# Substitutions in an antibody Fv modelled against a type I restriction modification specificity protein

The target was a type I restriction modification DNA specificity domain-containing protein from Clostridiaceae.

Target sequence: MFGDQNTNSKNLEKVYLKDISELITKGASPNWQGIEYVDDDTQTLFVTSENVREGYIDLSKKKYLMDAFNEKQKRSILNNGDFLINIVGASIGRAAQFNLDIKANINQAVALVRIKKGLVNDKYMLEYLNSPKALQMYKSMQVSVARANLSLQNINDLEILLPPMELQNQFANFVKQVDKLKFILHLV

Starting Fv, with heavy (HC) and light (LC) chains each numbered sequentially: VH: QVQLVQSGAEVKKPGASVKVSCKASGYDFDYSLISWVRQAPGQGLEWMGWILENKGVASYNQKLQGRVTMTTDTSTSTAYMELRSLRSDDTAVYYCARSVGPFLEEVGYWGQGTLVTVSS VL: DIVMTQSPDSLAVSLGERATINCKSSQSLSQGNQLPFPVTWYQQKPGQPPKLLIYWTSYRASGVPDRFSGSGSGTDFTLTISSLQAEDVAVYYCQSNNILNNTFGQGTKLEIK

Predicted structure:
């Protein structure tokens, strides 16, 4: 019933990230698992905070682990559509979406967020997670300036502005057109 | 409480420039679209342009393109509109306005308006 | 450019009666490569800034009474006040909304008959 939500005095629902996610977890250090890096691209792609950039995954330098890592860390095996958020160091809050058809896992410096189907437009969520508003929330959640980190509880409690899907799509289309305009201006 | 407070009225001569400020308080300045709208005495509303600061993009009314520049200063939560090469028909009340969320057309916060008078 | 044309230019309606204000665009706001930013409605009283009434054609802004409603598609859009109150005396504006064109209609002055 589209009209019922949109005729309320508040069209913008705030939810906790945990309440719209089927999985929120982080990876592990391979050293603690007894797993070493391998030079074999048929094994598990290992994604770390160095790979997670604002809006994309940088694979210019790839690392692989023996598939045994996935047997020990099944819960952090990546699926297409998963959101990755850096939770340690200067790169805290950089978020990207995993959309590769490759066996992959993450280290302890990266949070995995798997959102329940049908609740979010991917572009909307990715822009929200990388927004200045989200960055301010990450900063307010940190307990030490000397060694910055975010806990999984901090990620669970992240407040998400979740409008109806049509409005999420409208925002995503607007941002795509803004990005297209910026690209055209740089070519001229 | 969200407030947009604009700079005071100005009297200018033809050919001069004017820069109107719009300071925001009581809300997060992030991810906001800031619009400027003017109204000549006894006339209707005229859209001048908008700026989306987090993307560094502005879009201007073609009739004003080349004479208008919109900027923001996030450290002071202030938006600016500069109109150059003023003419007598630029005499108007200038409004800033801000959307309340990610939706561009939900422009629910308006400044009080700034009267700019252009006369010789 | 999209031209937004309101009708009538002025309207007098008795208290408690229905008021209807129309807005037509020079081209369809929901066709072609345009974003689906159809129409926004504003109320403006003398000496005041505009006040948001309706956004995205039919959604009431926070604090707007239920007697205000918006509808329309394509080129034809309507603001309806189901039971006119004295405080509704104002000038009403429609606006198209997209990334490149945000044109206002010329306004409709609403008075008590």
């Amino acid at each position: 019933m589209f009209g019922d939500q949109n005729t309320n005095s508040k069209n913008l629902e705030k939810v906790y990230l945990k309440d719209i996610s089927e999985l929120i977890t982080k990876g592990a250090s391979p050293n603690w698992q007894g797993i070493e890096y391998v030079d074999d691209d048929t094994q598990t792609l290992f994604v770390t905070s160095e790979n997670v950039r604002e809006g994309y995954i940088d694979l210019s330098k790839k690392k692989y682990l023996m598939d045994a890592f996935n047997e020990k860390q099944k819960r952090s095996i990546l699926n297409n559509g998963d959101f990755l958020i850096n939770i340690v160091g200067a790169s805290i809050g950089r978020a990207a979406q995993f959309n590769l058809d490759i066996k992959a896992n993450i280290n302890q410096a990266v949070a995995l967020v798997r959102i329940k189907k049908g609740l979010v437009n991917d572009k909307y969520m990715l822009e929200y997670l990388n927004s200045p508003k989200a960055l301010q929330m990450y900063k307010s959640m940190q307990v030490s300036v000397a060694r910055a980190n975010l806990s999984l509880q901090n990620i669970n409690d992240l407040e998400i502005l979740l409008p109806p899907m049509e409005l999420q799509n409208q925002f995503a289309n607007f941002v795509k057109q803004v990005d297209k305009l910026k690209f055209i201006l740089h070519l001229v | 409480q969200v407030q947009l407070v604009q700079s005071g009225a100005e009297v200018k001569k033809p050919g001069a420039s004017v820069k109107v400020s719009c300071k925001a308080s009581g809300y997060d300045f992030d991810y906001s679209l800031i619009s400027w709208v003017r109204q000549a005495p006894g006339q209707g509303l005229e859209w001048m342009g908008w700026i989306l600061e987090n993307k560094g993009v502005a879009s201007y009314n073609q009739k004003l393109q080349g004479r208008v520049t919109m900027t923001t200063d996030t450290s002071t939560s202030t938006a600016y509109m500069e109109l150059r090469s003023l003419r007598s028909d630029d005499t108007a009340v200038y409004y800033c306005a801000r959307s309340v969320g990610p939706f561009l057309e939900e422009v629910g916060y308006w400044g009080q308006g700034t009267l700019v008078t252009v006369s010789s | 450019d999209i031209v937004m044309t309101q009708s009538p230019d002025s309207l007098a309606v008795s208290l408690g009666e229905r008021a209807t204000i129309n807005c037509k665009s020079s081209q369809s706001l929901s066709q072609g490569n345009q974003l689906p930013f159809p129409v926004t409605w504003y109320q403006q009283k003398p000496g005041q800034p505009p006040k948001l009434l309706i956004y995205w054609t039919s959604y009431r802004a926070s604090g707007v009474p239920d007697r205000f409603s918006g509808s329309g598609s394509g080129t034809d859009f309507t603001l309806t006040i189901s039971s006119l109150q004295a405080e509704d005396v104002a000038v009403y504006y429609c606006q198209s909304n997209n990334i490149l064109n945000n044109t206002f209609g010329q306004g409709t002055k609403l008075e008590i008959k």

All structures and binding effects described here were computed rather than measured.

## Trial 1: HC L33R

HC L33R, when placed in the starting design, our first reference, shifted predicted binding unfavorably. The leucine, in CDR-H1, had packed against target F174, whereas the arginine variant could not be placed reliably on the target. A long, charged side chain was probably a poor substitute for a compact hydrophobic one against this ring.

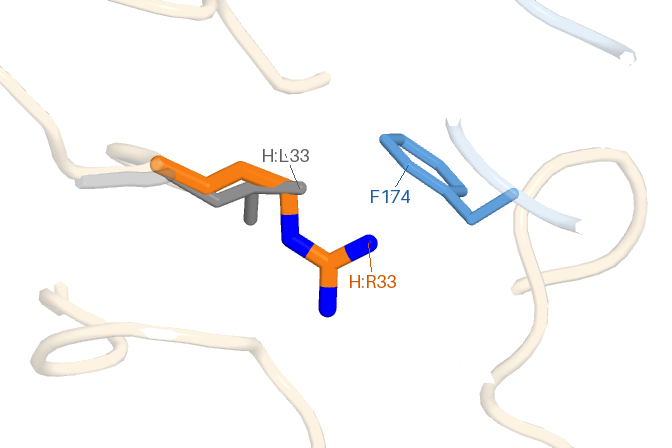
HC L33R near target F174, with the variant laid onto the earlier pose, showing the old side chain in gray, the new one in orange and the target in blue. Here and below, any dashes link polar atoms that lie close in one sampled model; the discussion ignores those that don't recur across predictions.

## Trial 2: HC V57N

With HC V57N, the modelled association seemed to deteriorate. This CDR-H2 valine had rested against target V178, L181 and K182, and the variant had no dependable pose. Asparagine's amide needs hydrogen-bond partners, which that largely aliphatic patch was unlikely to supply.

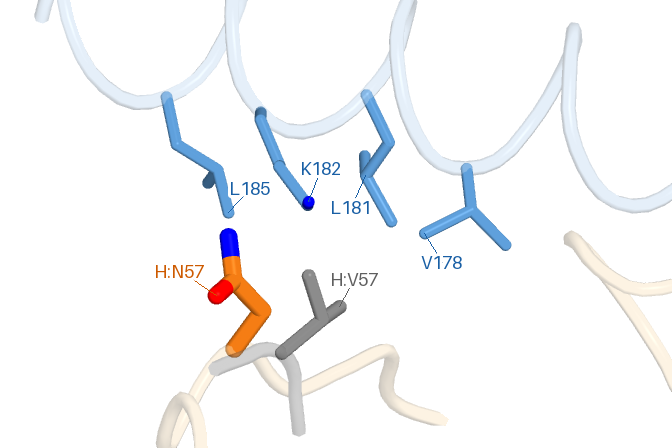
HC V57N with target V178, L181, K182 and L185.

## Trial 3: LC Y59S

Introduced into the reference, LC Y59S produced a loss in predicted binding. The CDR-L2 tyrosine had made no consistent contact with the target, yet the serine variant's placement was uncertain. The contacts did not explain the loss.

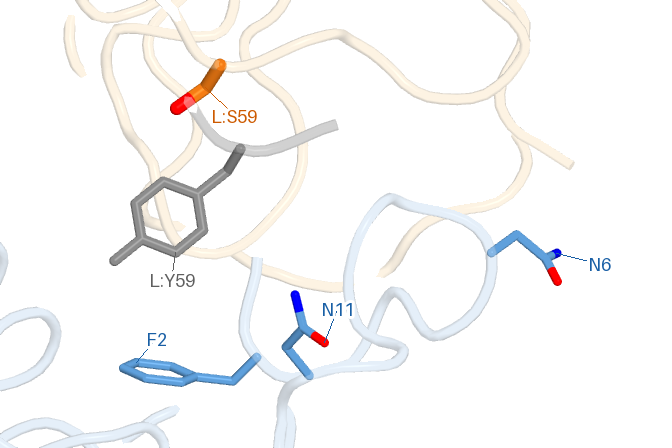
LC Y59S with target F2, N6 and N11.

## Trial 4: LC P36L/Y59K

LC P36L/Y59K was a predicted regression from the reference. P36, in CDR-L1, had only grazed target Q170, and Y59 had no regular partner. Again no trustworthy pose emerged. Losing the proline's backbone restraint or the tyrosine's ring could have mattered, but the two effects could not be separated.

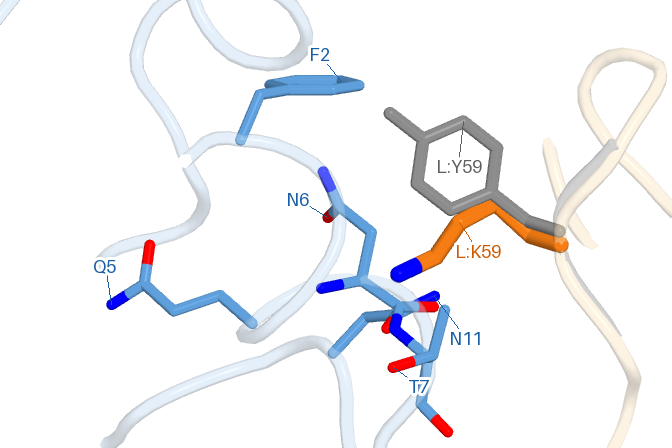
LC Y59K near target F2, Q5, N6, T7 and N11, with the variant laid onto the earlier pose.

## Trial 5: LC L35P

When LC L35P was made, predicted binding went up sharply. The CDR-L1 leucine had packed against target F174, while the proline only brushed target E166 and Q170. The binder shifted, bringing HC Y31 against target F174, V175 and V178. HC Y31 also lost its hydrogen bond to target E127, and HC K55 lost its salt bridge to target E127 and its backbone hydrogen bond with target K182.

Because the proline itself touched so little, its benefit was probably indirect. Proline restricts the backbone, and placing one beside LC P36 may have favored a better-fitting loop shape. This variant became the reference.

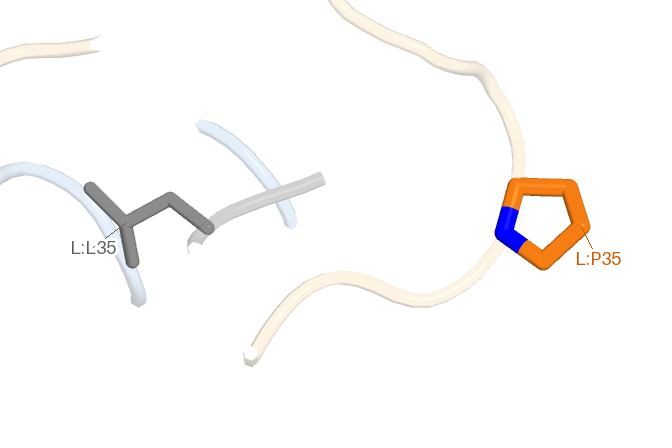
LC L35P, with the old binder laid onto the new pose and no target residue close enough to draw.

## Trial 6: HC N54Y

HC N54Y shifted predicted binding favorably. The CDR-H2 asparagine had lacked a steady contact, but the tyrosine packed against target P132. Aromatic rings often sit well against proline, which may explain the gain.

The pose moved again. HC Y31 left target F174, V175 and V178, HC W50 met target F174, and HC K55 formed salt bridges with target E127 and D179. These changes may also have contributed, and HC N54Y joined LC L35P in the reference.

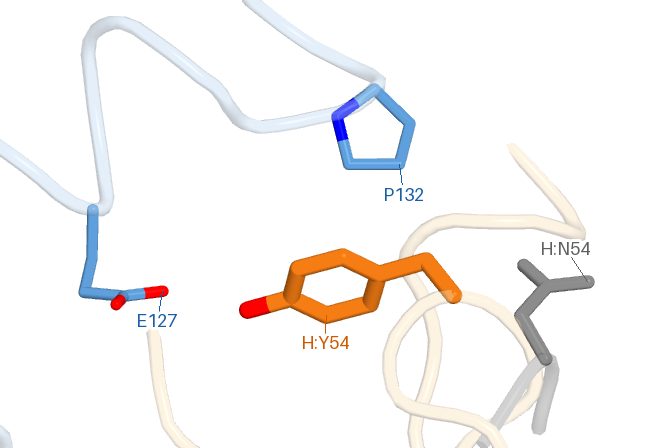
HC N54Y with target E127 and P132.

## Trial 7: LC P36L/I99T

With LC P36L/I99T, the computed association seemed to weaken. By now LC P36 packed against target E166 and Q170 and made a backbone hydrogen bond to Q170, whereas leucine merely skimmed E166. In CDR-L3, I99 had covered target Q177, V178 and L181. Threonine packed against target F174 and Q177 and hydrogen-bonded to Q177, but left V178 and L181.

LC Q34 also lost its backbone hydrogen bond to target Q170, and HC D30 came away from target P132. The new hydrogen bond apparently did not repay these losses, although neither substitution could be blamed alone.

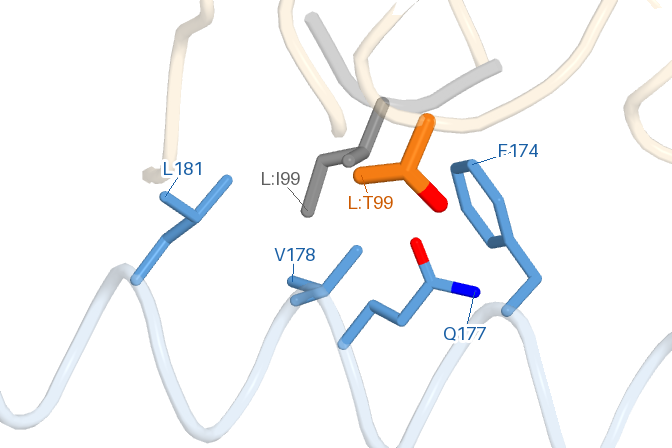
LC I99T with target F174, Q177, V178 and L181.

## Trial 8: HC P102W

Introduced into the reference, HC P102W produced a loss in predicted binding. The CDR-H3 proline had packed against target F171, and tryptophan extended that contact to target F174, V175 and V178. However, the binder moved and HC W50 lost target F174. In this setting the larger ring may have displaced useful packing, so touching more of the target brought no advantage.

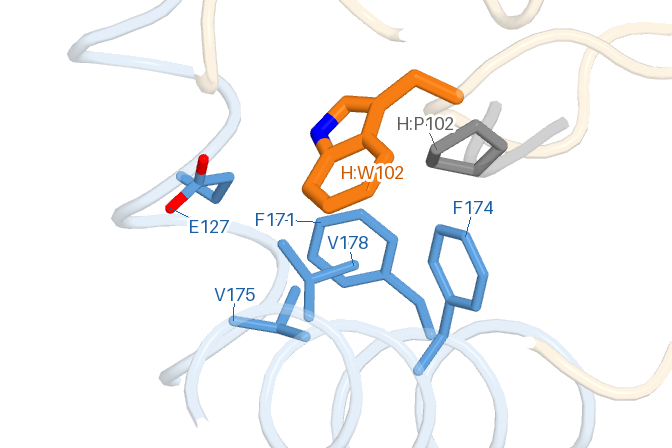
HC P102W with target E127, F171, F174, V175 and V178.

## Trial 9: LC P38Y

LC P38Y was a large predicted regression from the reference. Neither residue at this CDR-L1 position made steady contact with the target, but the pose changed. LC Q34 and P36 lost their backbone hydrogen bonds to target Q170, and LC P36 left target E166.

New packing of HC L52 on target V178 and LC P35 on target Q177 did not compensate. The proline at 38 probably supported the loop shape that let its neighbors bind.

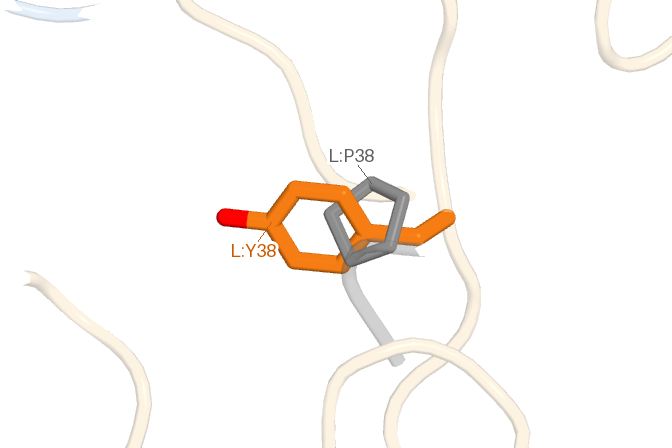
LC P38Y, with no target residue close enough to draw.

## Trial 10: HC Y31G/G101I

When HC Y31G/G101I was made, predicted binding went up. The CDR-H1 tyrosine had lain against target S131, P132 and K133, while glycine kept only a faint contact with P132. In CDR-H3, G101 had no steady partner, but isoleucine packed against target F174.

Added hydrophobic cover for that ring was a plausible benefit, though removing the tyrosine might also have helped. Neither substitution was tested alone, and both were carried into the reference.

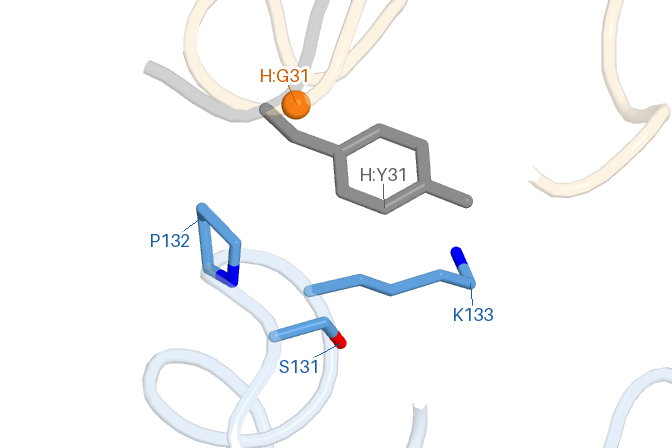
HC Y31G with target S131, P132 and K133.

## Trial 11: LC P38Y

LC P38Y, when placed in the updated reference, shifted predicted binding unfavorably. As before, neither side chain held a contact, the binder moved, LC P36 left target E166, and the backbone hydrogen bonds from LC Q34 and P36 to target Q170 disappeared. Seeing the same losses in a second background strengthened the case for a structural role.

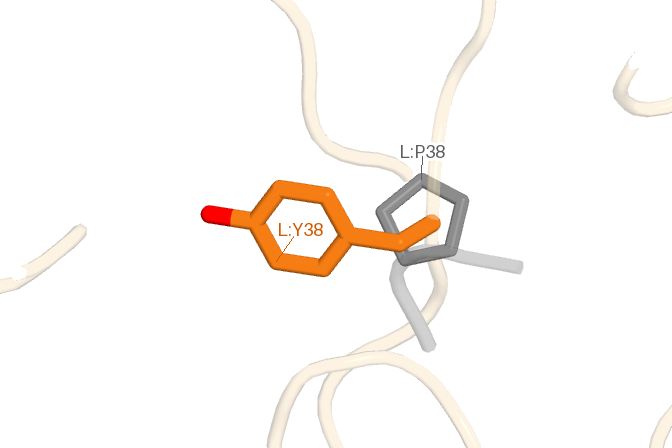
LC P38Y in the updated reference, with no target residue near enough to draw.

## Trial 12: HC P102W/LC I99F

With HC P102W/LC I99F, the modelled association seemed to hold. Tryptophan kept the proline's contact with target F171 and added target E127 and V175. Phenylalanine covered target F174, Q177, V178 and L181, just as isoleucine had, while HC K55 lost its backbone hydrogen bond with target K182.

Tryptophan's earlier penalty was not evident, but either the new background or the accompanying phenylalanine could have accounted for that. The reference stayed unchanged.

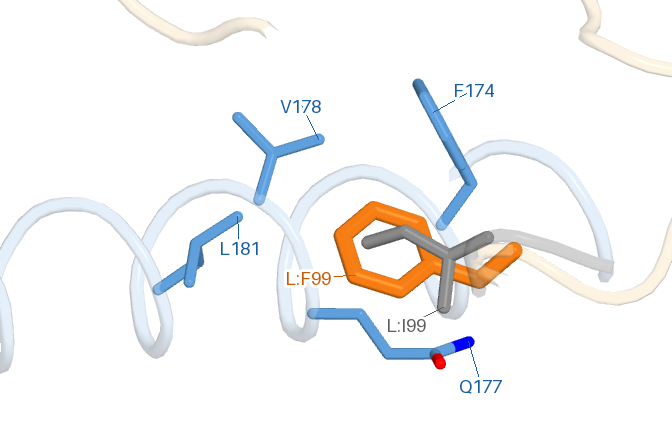
LC I99F with target F174, Q177, V178 and L181.

## Trial 13: HC D28L

Introduced into the reference, HC D28L produced no net change in predicted binding. The CDR-H1 aspartate had only glanced off target K133, whereas leucine packed against target P132, K133 and Q136. Hydrophobic contact with this partly polar patch may have been worth little, and the substitution was not kept.

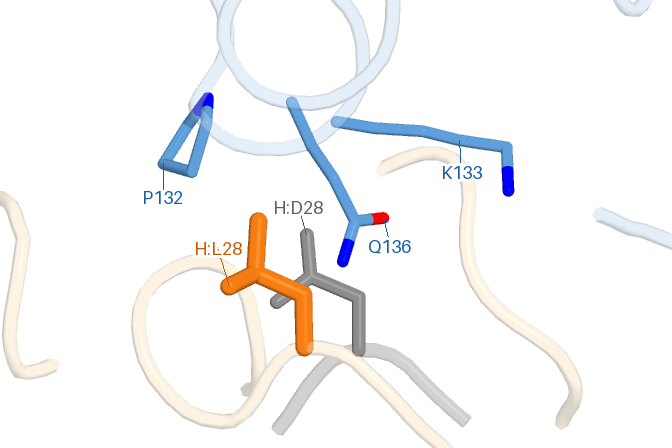
HC D28L with target P132, K133 and Q136.

## Trial 14: HC V100N/LC Q31D

HC V100N/LC Q31D was a predicted regression from the reference. Neither valine nor asparagine at HC 100, in CDR-H3, made steady target contact. In CDR-L1, Q31 had lightly touched target Q177, and aspartate lost even that.

The pose shifted, LC Q34 and P36 lost their backbone hydrogen bonds to target Q170, and LC P36 left target E166. This echoed LC P38Y and suggested an indirect disturbance of CDR-L1, although either substitution could have caused it.

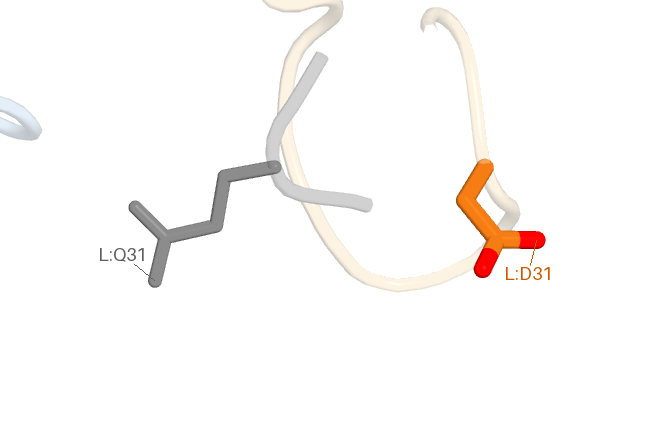
LC Q31D, with the old binder laid onto the new pose and no target residue close enough to draw.

## What the predictions favored

The best design came from trial 10 and carried HC Y31G/N54Y/G101I and LC L35P. Its predicted binding was far better than that of the starting design, with moderate confidence in the modelled interface.

Final sequence: VH: QVQLVQSGAEVKKPGASVKVSCKASGYDFDGSLISWVRQAPGQGLEWMGWILEYKGVASYNQKLQGRVTMTTDTSTSTAYMELRSLRSDDTAVYYCARSVIPFLEEVGYWGQGTLVTVSS VL: DIVMTQSPDSLAVSLGERATINCKSSQSLSQGNQPPFPVTWYQQKPGQPPKLLIYWTSYRASGVPDRFSGSGSGTDFTLTISSLQAEDVAVYYCQSNNILNNTFGQGTKLEIK

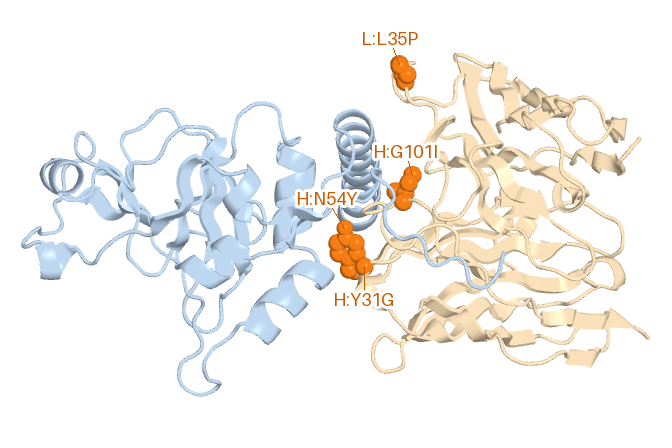
The whole final complex, with the target in pale blue, the binder in pale orange and side chains that differ from the start as orange spheres.

The predictions favored hydrophobic cover along the target's helical surface from L167 to K182. HC L33, W50 and I101 and LC I99 gathered around target F174, HC P102 and F103 met target F171, and HC L104 and LC W56 met target L167. HC V57 and LC I99 covered target V178.

Around that core, the models favored an aromatic residue at HC 54 against target P132 and retained a positive charge at HC 55 for target E127 and D179. LC Y59, initially without a steady contact, ended up packing against target N11, P164, E166 and L167 and hydrogen-bonding to E166. Prolines at LC 35, 36 and 38 appeared to position CDR-L1 for backbone hydrogen bonds from LC Q34, P35 and P36 to target Q170.

The predictions argued against polar or charged replacements at HC 33 and 57, against shrinking LC Y59 to serine, and against changes that pulled CDR-L1 away from target Q170. Designs with extra bulk at HC 102 or LC 99, or added hydrophobicity at HC 28, offered no predicted gain.